# A helical minibinder against nucleoside 2-deoxyribosyltransferase

The starting design is a 63-residue, three-helix minibinder that lays its first two helices against the nucleoside 2-deoxyribosyltransferase of Planctomycetia.

Target sequence: MRIFLAGIMQGSFREMELHSQEYRTRLKEMLEKYVPDSAVYDPFEKHTGSVNYSDELGKKVFLGHNYLCREMDVILAFIPEASMGTAVEIWEGNQHGAVVVSVSPLKKNWAVKFLSHVIYATLEELEEDIHSGRFVERVAEIRQKIGPKSDFGQNFGVPH

Starting design: NDDELFLEFIRFLFRAFSRFYPKDFSGDPEEIFDFFKKFFSRNYPDEDSIRAFEKFFLEEFER

In silico complex, binder last:
Amino acid sequence: MRIFLAGIMQGSFREMELHSQEYRTRLKEMLEKYVPDSAVYDPFEKHTGSVNYSDELGKKVFLGHNYLCREMDVILAFIPEASMGTAVEIWEGNQHGAVVVSVSPLKKNWAVKFLSHVIYATLEELEEDIHSGRFVERVAEIRQKIGPKSDFGQNFGVPH
Amino acid sequence: NDDELFLEFIRFLFRAFSRFYPKDFSGDPEEIFDFFKKFFSRNYPDEDSIRAFEKFFLEEFER
């Protein structure tokens, strides 16, 4: 199960690194422990996200994350507040057959409401489901409903 | 400095691809690299990105 950790870091624009990075690390560890054969991608794992990129570099990095979202089985998005960047990530996942799982209080926001297959109100609710195995069950139920993902067997840049 | 930062981003993407493909495929670095090269070339067809990818290749496989 290829999982992209989408969403803004709560502290990245406020220079509050501890809580935002800690929750991502915790989620990654829980997913790797309780979700067999998971591969978790965190775009901020090595502090590669920077607000000081030139426009040229920022565009390449921004689009690169979106291109990677197209290849995922699951987009797991933390959306405590409205974010255009996160909305694009969940859109790319939704349009390319990913199961979109959001953690957000924004139940009436149309991007969250209509692009998410599962919405958890809090990180704690998500963590409980990861620990219990219910997260895997929910993802599997949605996968059955929306159909198979385009797999790694497709040739990139070469149509059949 | 942007060149070095983009090179680090290319390395980061390559590590992601190495984790996403099956183990029998990950046992052959050339096959993983071929998939990554196709992904990169499709999404970054501009001349500057191609040069950055070539530099990444030389550094990754020259030690």

On binder helix 1, Leu5, Phe6 and Phe9 meet the target's Tyr53 and the helix carrying Leu57, Lys60, Val61, Gly64 and His65. Further along, binder Ala16, Arg19 and Phe20 cross the target strand from Ala39 to Tyr41. Helix 2 sets Phe39 against target Tyr67 and Glu71, while the following loop and helix 3 gather around target Lys60. All structures and outcomes here come from a structural model and remain unverified by experiment.

1. The first mutant changes Ser18 to Leu in helix 1 and Lys38 to Arg in helix 2. The serine has no lasting target contact, and the lysine rests on target Phe156. Introducing the pair raises predicted affinity, and this becomes the baseline. Leu18 also stays off the target, and Arg38 keeps the lysine's partner. Binder Leu13 now reaches target Tyr41 and binder Arg42 pairs with target Glu71, though binder Arg19 loses its salt bridge to target Glu32. The benefit looks indirect, and neither change can be credited alone.

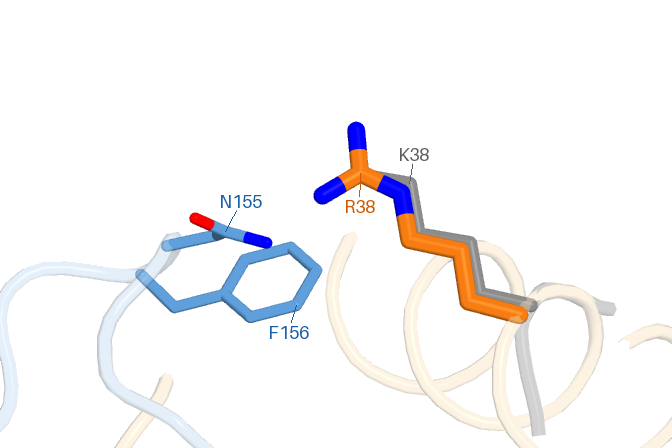
Lys38 to Arg near target Asn155 and Phe156, with the old side chain gray, the new one orange and target residues blue. These views use one predicted model apiece and draw its polar contacts as dashes; some don't hold up in repeat predictions, and the text doesn't count them.

2. Leu5 to Ser shortens a helix 1 side chain lying against target Tyr53 and Leu57. Applied to the baseline, it is predicted to be about neutral for binding, and it is not kept. Serine only grazes those residues, which suggests that this hydrophobic contact contributes little.

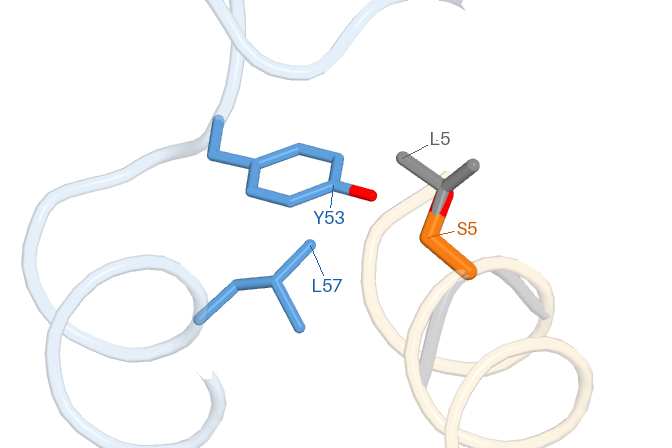
Leu5 to Ser beside target Tyr53 and Leu57.

3. Phe12 to Ser removes a helix 1 ring that, in the baseline, leans on target Tyr41 and Glu45. Modelled engagement of the target strengthens, and the change joins the baseline. Serine hardly reaches Tyr41, but binder Tyr21 and Phe25 pick up target Val158 and Pro159, respectively. Shedding a bulky ring beside a charged residue may let the helix settle better.

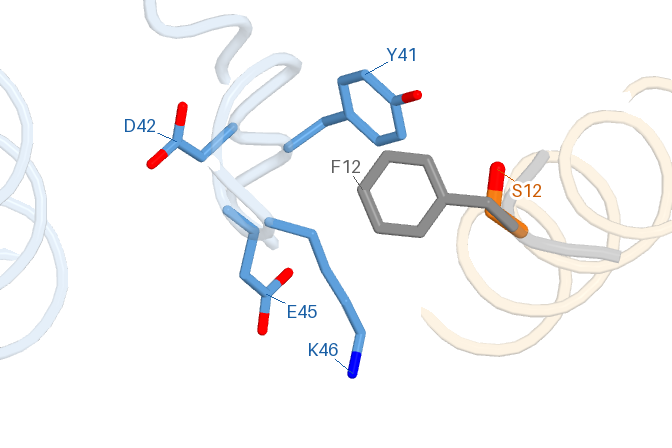
Phe12 to Ser with target Tyr41, Asp42, Glu45 and Lys46.

4. Asp2 to Ser and Tyr21 to Arg alter opposite ends of helix 1. Asp2 hydrogen-bonds to target Ser54 and touches Leu57, while Tyr21 lies against target Arg2 and Val158. If the binder takes both, it is expected to bind far less strongly, so the baseline stands. Both new side chains make only glancing contact, and binder Phe39 slips off target Leu68 and Glu71. The lost hydrogen bond, a new positive charge near target Arg2, or both could be responsible.

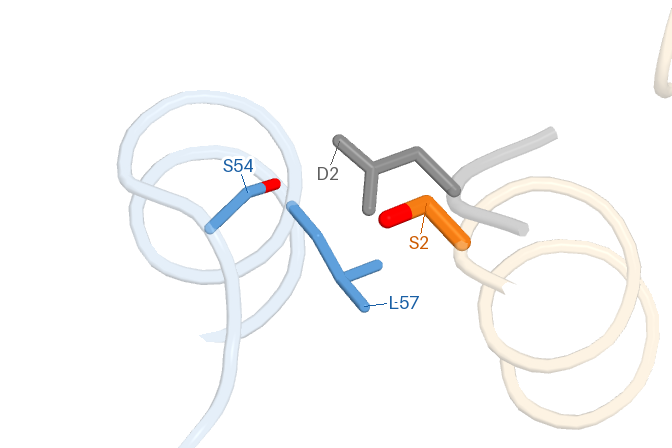
Asp2 to Ser next to target Ser54 and Leu57.

5. Ala16 to Met lengthens a side chain in the middle of helix 1 that sits on target Tyr41. Introducing it sharply lowers predicted affinity, and it is dropped. Methionine reaches on to target Leu68 and Met72, but binder Arg19 loses its hydrogen bond to the backbone of target Val40. The extra bulk probably disturbs the close fit of helix against strand.

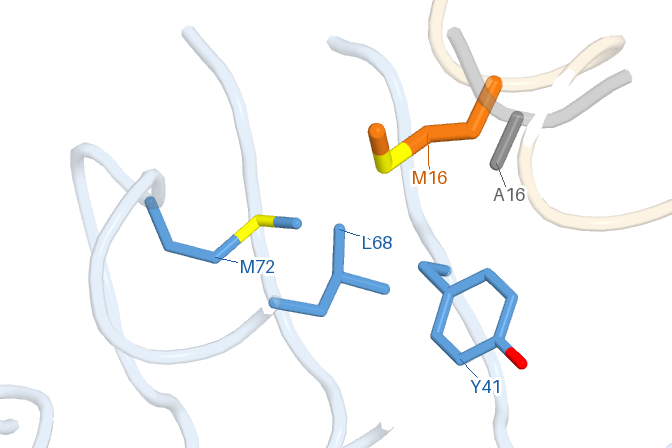
Ala16 to Met among target Tyr41, Leu68 and Met72.

6. This mutant combines Arg19 to Phe in helix 1 with Ser49 to Gly in helix 3. The arginine bonds to the backbone of target Val40, and the serine now just brushes target Lys60. Together they are predicted to be severely detrimental to binding, and neither is kept. The binder cannot be placed reliably, so there are no contacts to interpret. Phenylalanine cannot donate that hydrogen bond and glycine tends to weaken helices, making either a plausible cause.

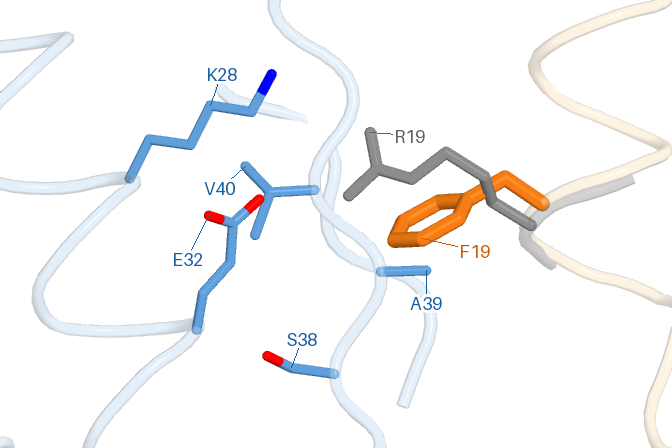
Arg19 to Phe with target Lys28, Glu32, Ala39 and Val40.

7. Lys23 to Gly, late in helix 1, comes with Phe39 to Trp in helix 2. The lysine skims target Asp37, and the phenylalanine rests on target Tyr67, Leu68 and Glu71. Computed engagement weakens, leaving the baseline as it is. Trp39 keeps those partners, adds target Phe152 and Phe156, and hydrogen-bonds to Glu71, but binder Tyr21 and Phe25 let go of target Val158 and Pro159. Glycine may loosen the helix end, although this mutant alone cannot separate the two changes.

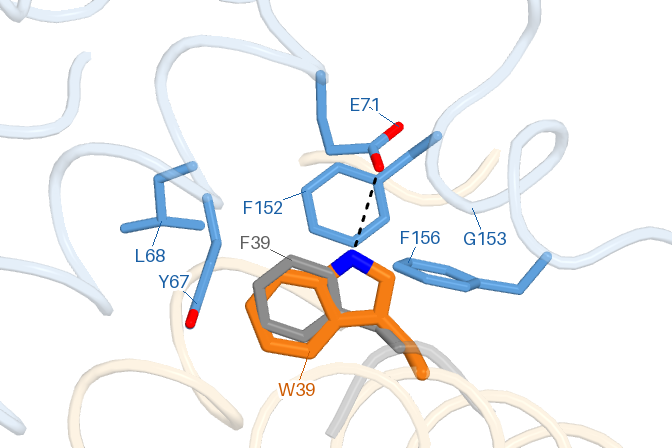
Phe39 to Trp with target Tyr67, Leu68, Glu71, Phe152 and Phe156.

8. Phe39 to Trp now comes alone, replacing the same ring against target Tyr67, Leu68 and Glu71. Edited this way, the binder is expected to bind more strongly, and it becomes the baseline. The indole lies against Tyr67 and Glu71 and hydrogen-bonds to the latter, as binder Tyr21 now does too. Tryptophan seems to suit the site by offering both an aromatic face and a donor for the carboxylate. The comparison points to Lys23 to Gly as the liability in the previous mutant.

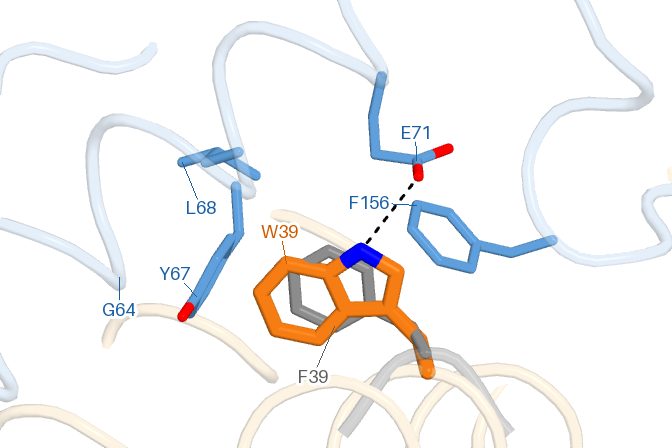
Phe39 to Trp with target Gly64, Tyr67, Leu68, Glu71 and Phe156.

9. Ala16 to Met is paired with Asn43 to Tyr at the end of helix 2. The alanine contacts target Tyr41, and the asparagine target Tyr67. Introducing both greatly lowers predicted affinity, and the baseline holds. Met16 spreads over target Ala39, Val40, Tyr41 and Met72, and Tyr43 adds target Arg70. Meanwhile binder Tyr21 loses target Arg2 and Glu71, and binder Tyr44 leaves target Tyr67. The larger side chains appear to win their contacts at the expense of existing ones.

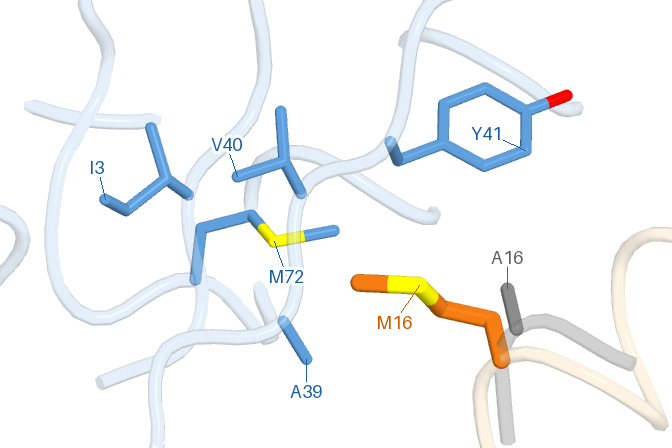
Ala16 to Met beside target Ala39, Val40, Tyr41 and Met72.

10. Ala16 to Met is tried singly on the Trp39 baseline, again replacing the methyl group on target Tyr41. It is predicted to be detrimental to binding and is set aside. Methionine finds no new partner, and binder Arg19 trades its bond to the target Val40 backbone for a salt bridge with target Glu32. Every Met16 mutant so far is consistent with a shortage of room here. The milder loss this time suggests that Tyr43 adds a penalty of its own.

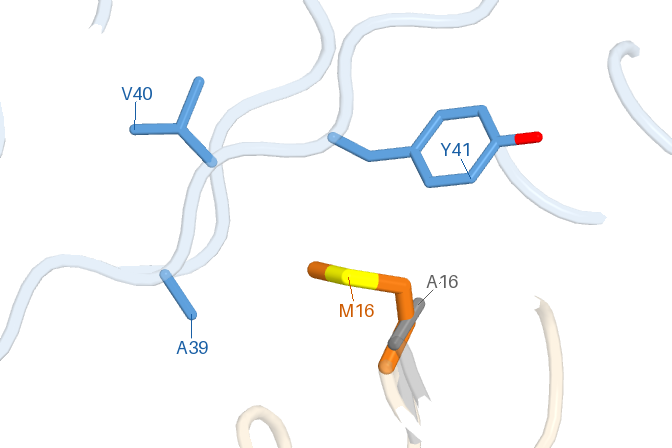
Ala16 to Met with target Ala39, Val40 and Tyr41.

11. Leu13 to Arg puts a charge on helix 1 where leucine lightly touches target Tyr41 and Leu68. Modelled engagement falls steeply, and leucine stays. No dependable bound arrangement emerges. Arginine would probably be partly buried in nonpolar surroundings, a cost that the leucine's sparse contacts do not reveal.

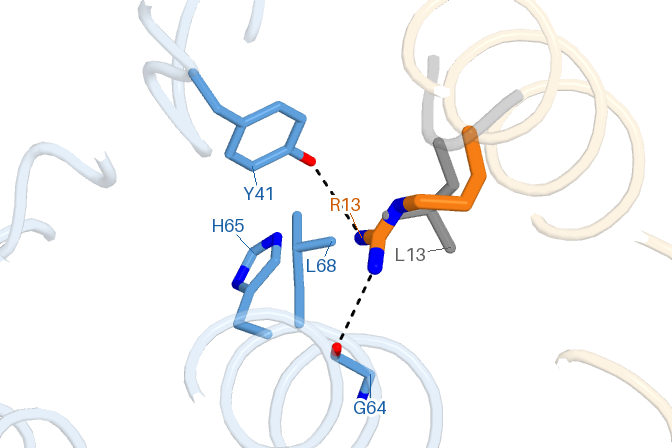
Leu13 to Arg near target Tyr41, Gly64, His65 and Leu68.

12. Phe6 to Gln replaces a helix 1 ring lying across target Leu57 and Lys60. With this change the binder is expected to bind far less strongly, so it is not carried forward. Glutamine still touches Lys60 and even hydrogen-bonds to it, but Leu57 is lost. A hydrogen bond made in competition with water is apparently poor compensation for the ring's hydrophobic cover.

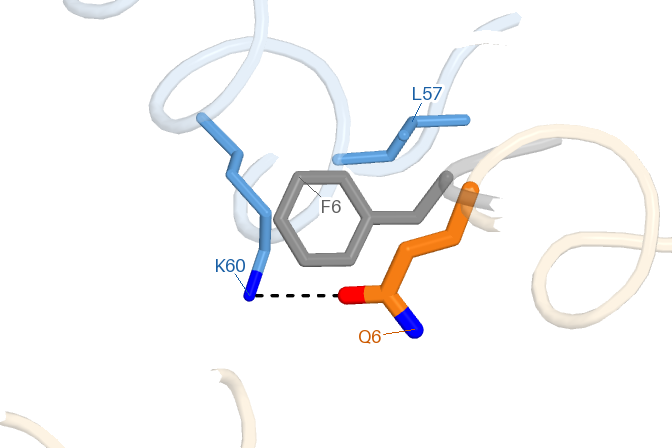
Phe6 to Gln against target Leu57 and Lys60.

13. Leu5 to Asn places an amide where leucine meets target Tyr53 and Leu57. Introducing it leaves predicted affinity about the same, and the baseline keeps leucine. Asparagine holds both contacts. Taken with the serine result, this suggests that position 5 is a tolerant edge of the interface.

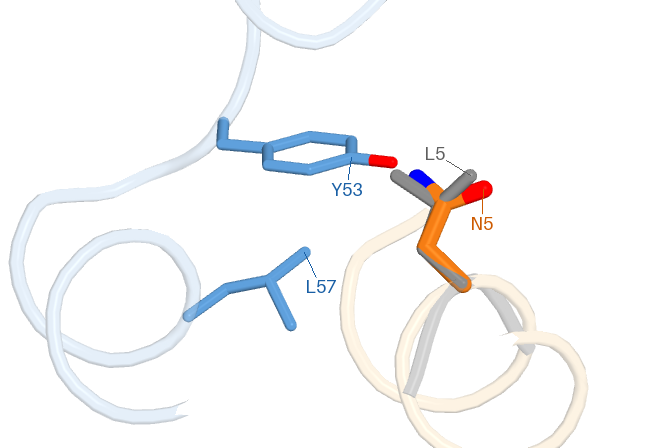
Leu5 to Asn beside target Tyr53 and Leu57.

14. Asp24 to Glu extends the acid at the end of helix 1 that forms a salt bridge with target Arg2. The change is predicted to be essentially neutral for binding and is not adopted. Glutamate preserves the bridge and also reaches target Val158 and Pro159. Either acid seems to serve, and the added contacts bring no evident gain.

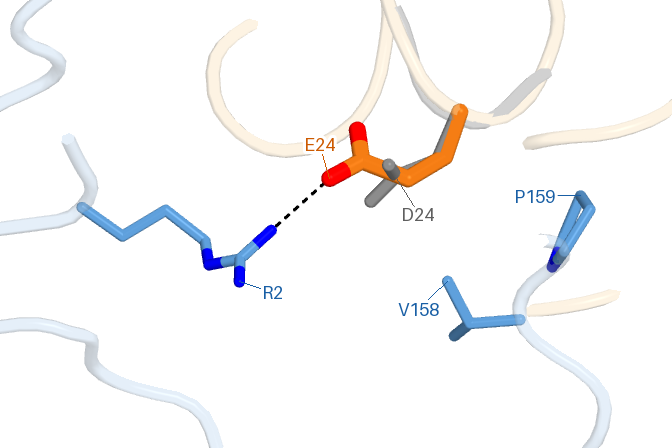
Asp24 to Glu with target Arg2, Val158 and Pro159.

15. Phe17 to Tyr adds a hydroxyl to a helix 1 ring in only faint contact with target Leu68. Computed engagement drops sharply, and the baseline is unchanged. Tyr17 and binder Trp39 both meet target Phe152, while binder Tyr21 loses its contact with target Arg2 and its hydrogen bond to target Glu71. The hydroxyl may be hard to accommodate, forcing the neighbouring rings to rearrange.

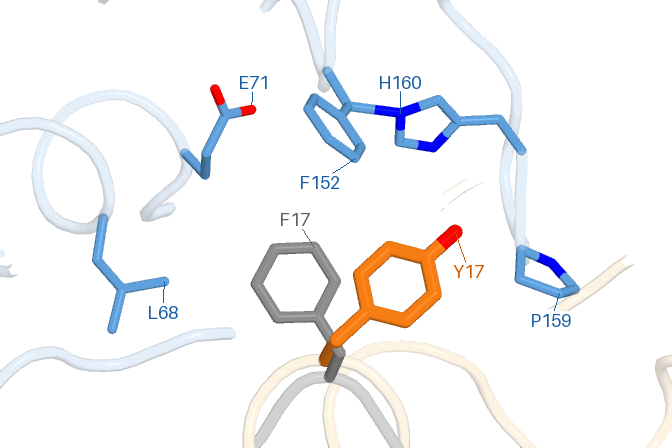
Phe17 to Tyr among target Leu68, Glu71, Phe152, Pro159 and His160.

16. Arg19 to Tyr replaces the helix 1 side chain that bonds to the backbone of target Val40. If the binder carries it, it is expected to bind less strongly, so arginine remains. Tyrosine rests on target Ala39 and hydrogen-bonds to target Glu32 instead. As with the Phe19 mutant, the likely lesson is that a ring does not make up for the backbone bond.

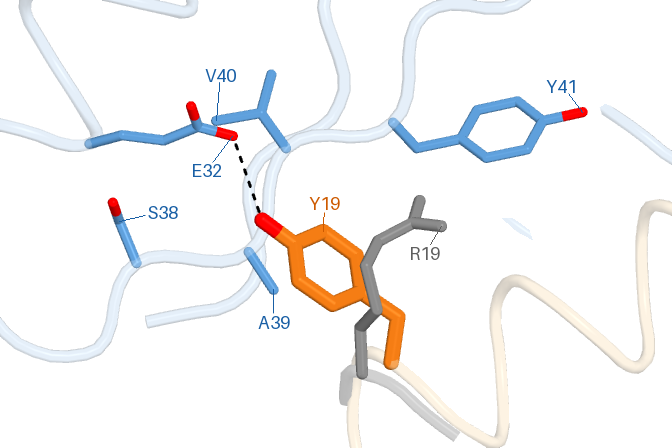
Arg19 to Tyr near target Glu32, Ala39, Val40 and Tyr41.

17. Phe9 to Leu in helix 1 comes with Phe35 to Tyr in helix 2. Phe9 covers target Val61, Gly64 and His65, whereas Phe35 scarcely reaches target Glu71. Introducing the pair greatly lowers predicted affinity, and both are discarded. Tyr35 gains a hydrogen bond to Glu71, but Leu9 retains only Val61, and binder Phe6 comes off target Leu57. Poorer packing along the target helix is the likelier cause, though the tyrosine may share the blame.

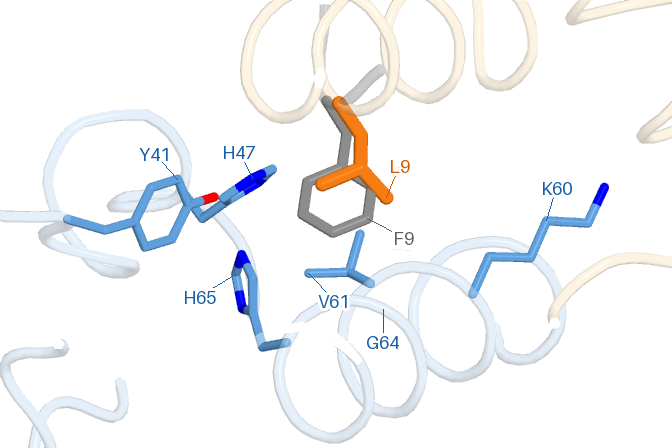
Phe9 to Leu with target Lys60, Val61, Gly64 and His65.

18. Phe9 to Asp puts a short acid in place of that ring on target Val61, Gly64 and His65. Applied to the baseline, it is predicted to be strongly detrimental to binding and is not kept. Aspartate abandons the patch and hydrogen-bonds to target His47. Since Gly64 has no side chain, it probably leaves a shallow hollow that a flat ring fills better than aspartate or leucine.

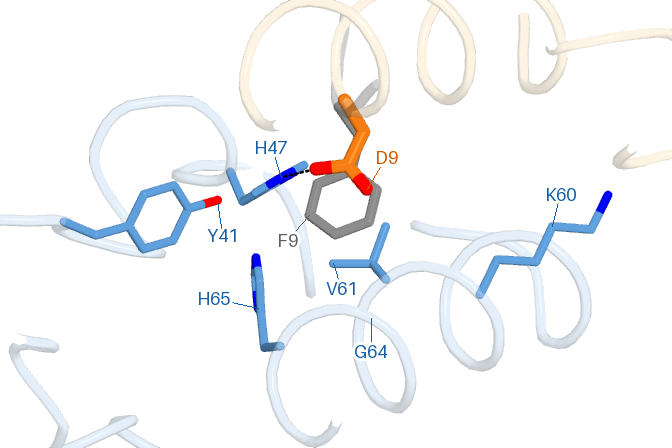
Phe9 to Asp with target His47, Val61, Gly64 and His65.

The best design is mutant 8, which carries Phe12 to Ser, Ser18 to Leu, Lys38 to Arg and Phe39 to Trp. It is predicted to bind far better than the start, and its interface is modelled with confidence.

Final design: NDDELFLEFIRSLFRAFLRFYPKDFSGDPEEIFDFFKRWFSRNYPDEDSIRAFEKFFLEEFER

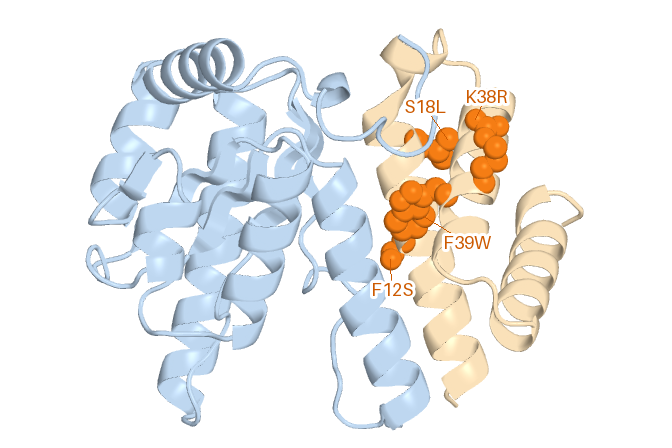
The final complex, with the target pale blue, the binder pale orange and the side chains that differ from the start as orange spheres.

Against this target, the predictions favor phenylalanines at binder positions 6 and 9, covering the target helix from Leu57 to His65, and a tryptophan at 39 that lies on target Tyr67 and bonds to Glu71. Over the target strand they prefer a small binder residue at 16 and an arginine at 19 reaching the backbone of target Val40. Serine does better than phenylalanine at 12, while Leu13 and Phe17 seem best left nonpolar despite their slight target contacts.

Binder Tyr21 and an acid at 24 meet target Arg2, and position 5 tolerates small polar residues. Binder Asp2 bonds to target Ser54, and binder Tyr44, Asp46 and Ser49 hold target Lys60, though none of these is tested alone. The predictions argue against bulk at 16, a positive charge at 13, a hydroxyl on the ring at 17, glycine at 23, and giving up the aromatic packing at 6 or 9 for a new hydrogen bond.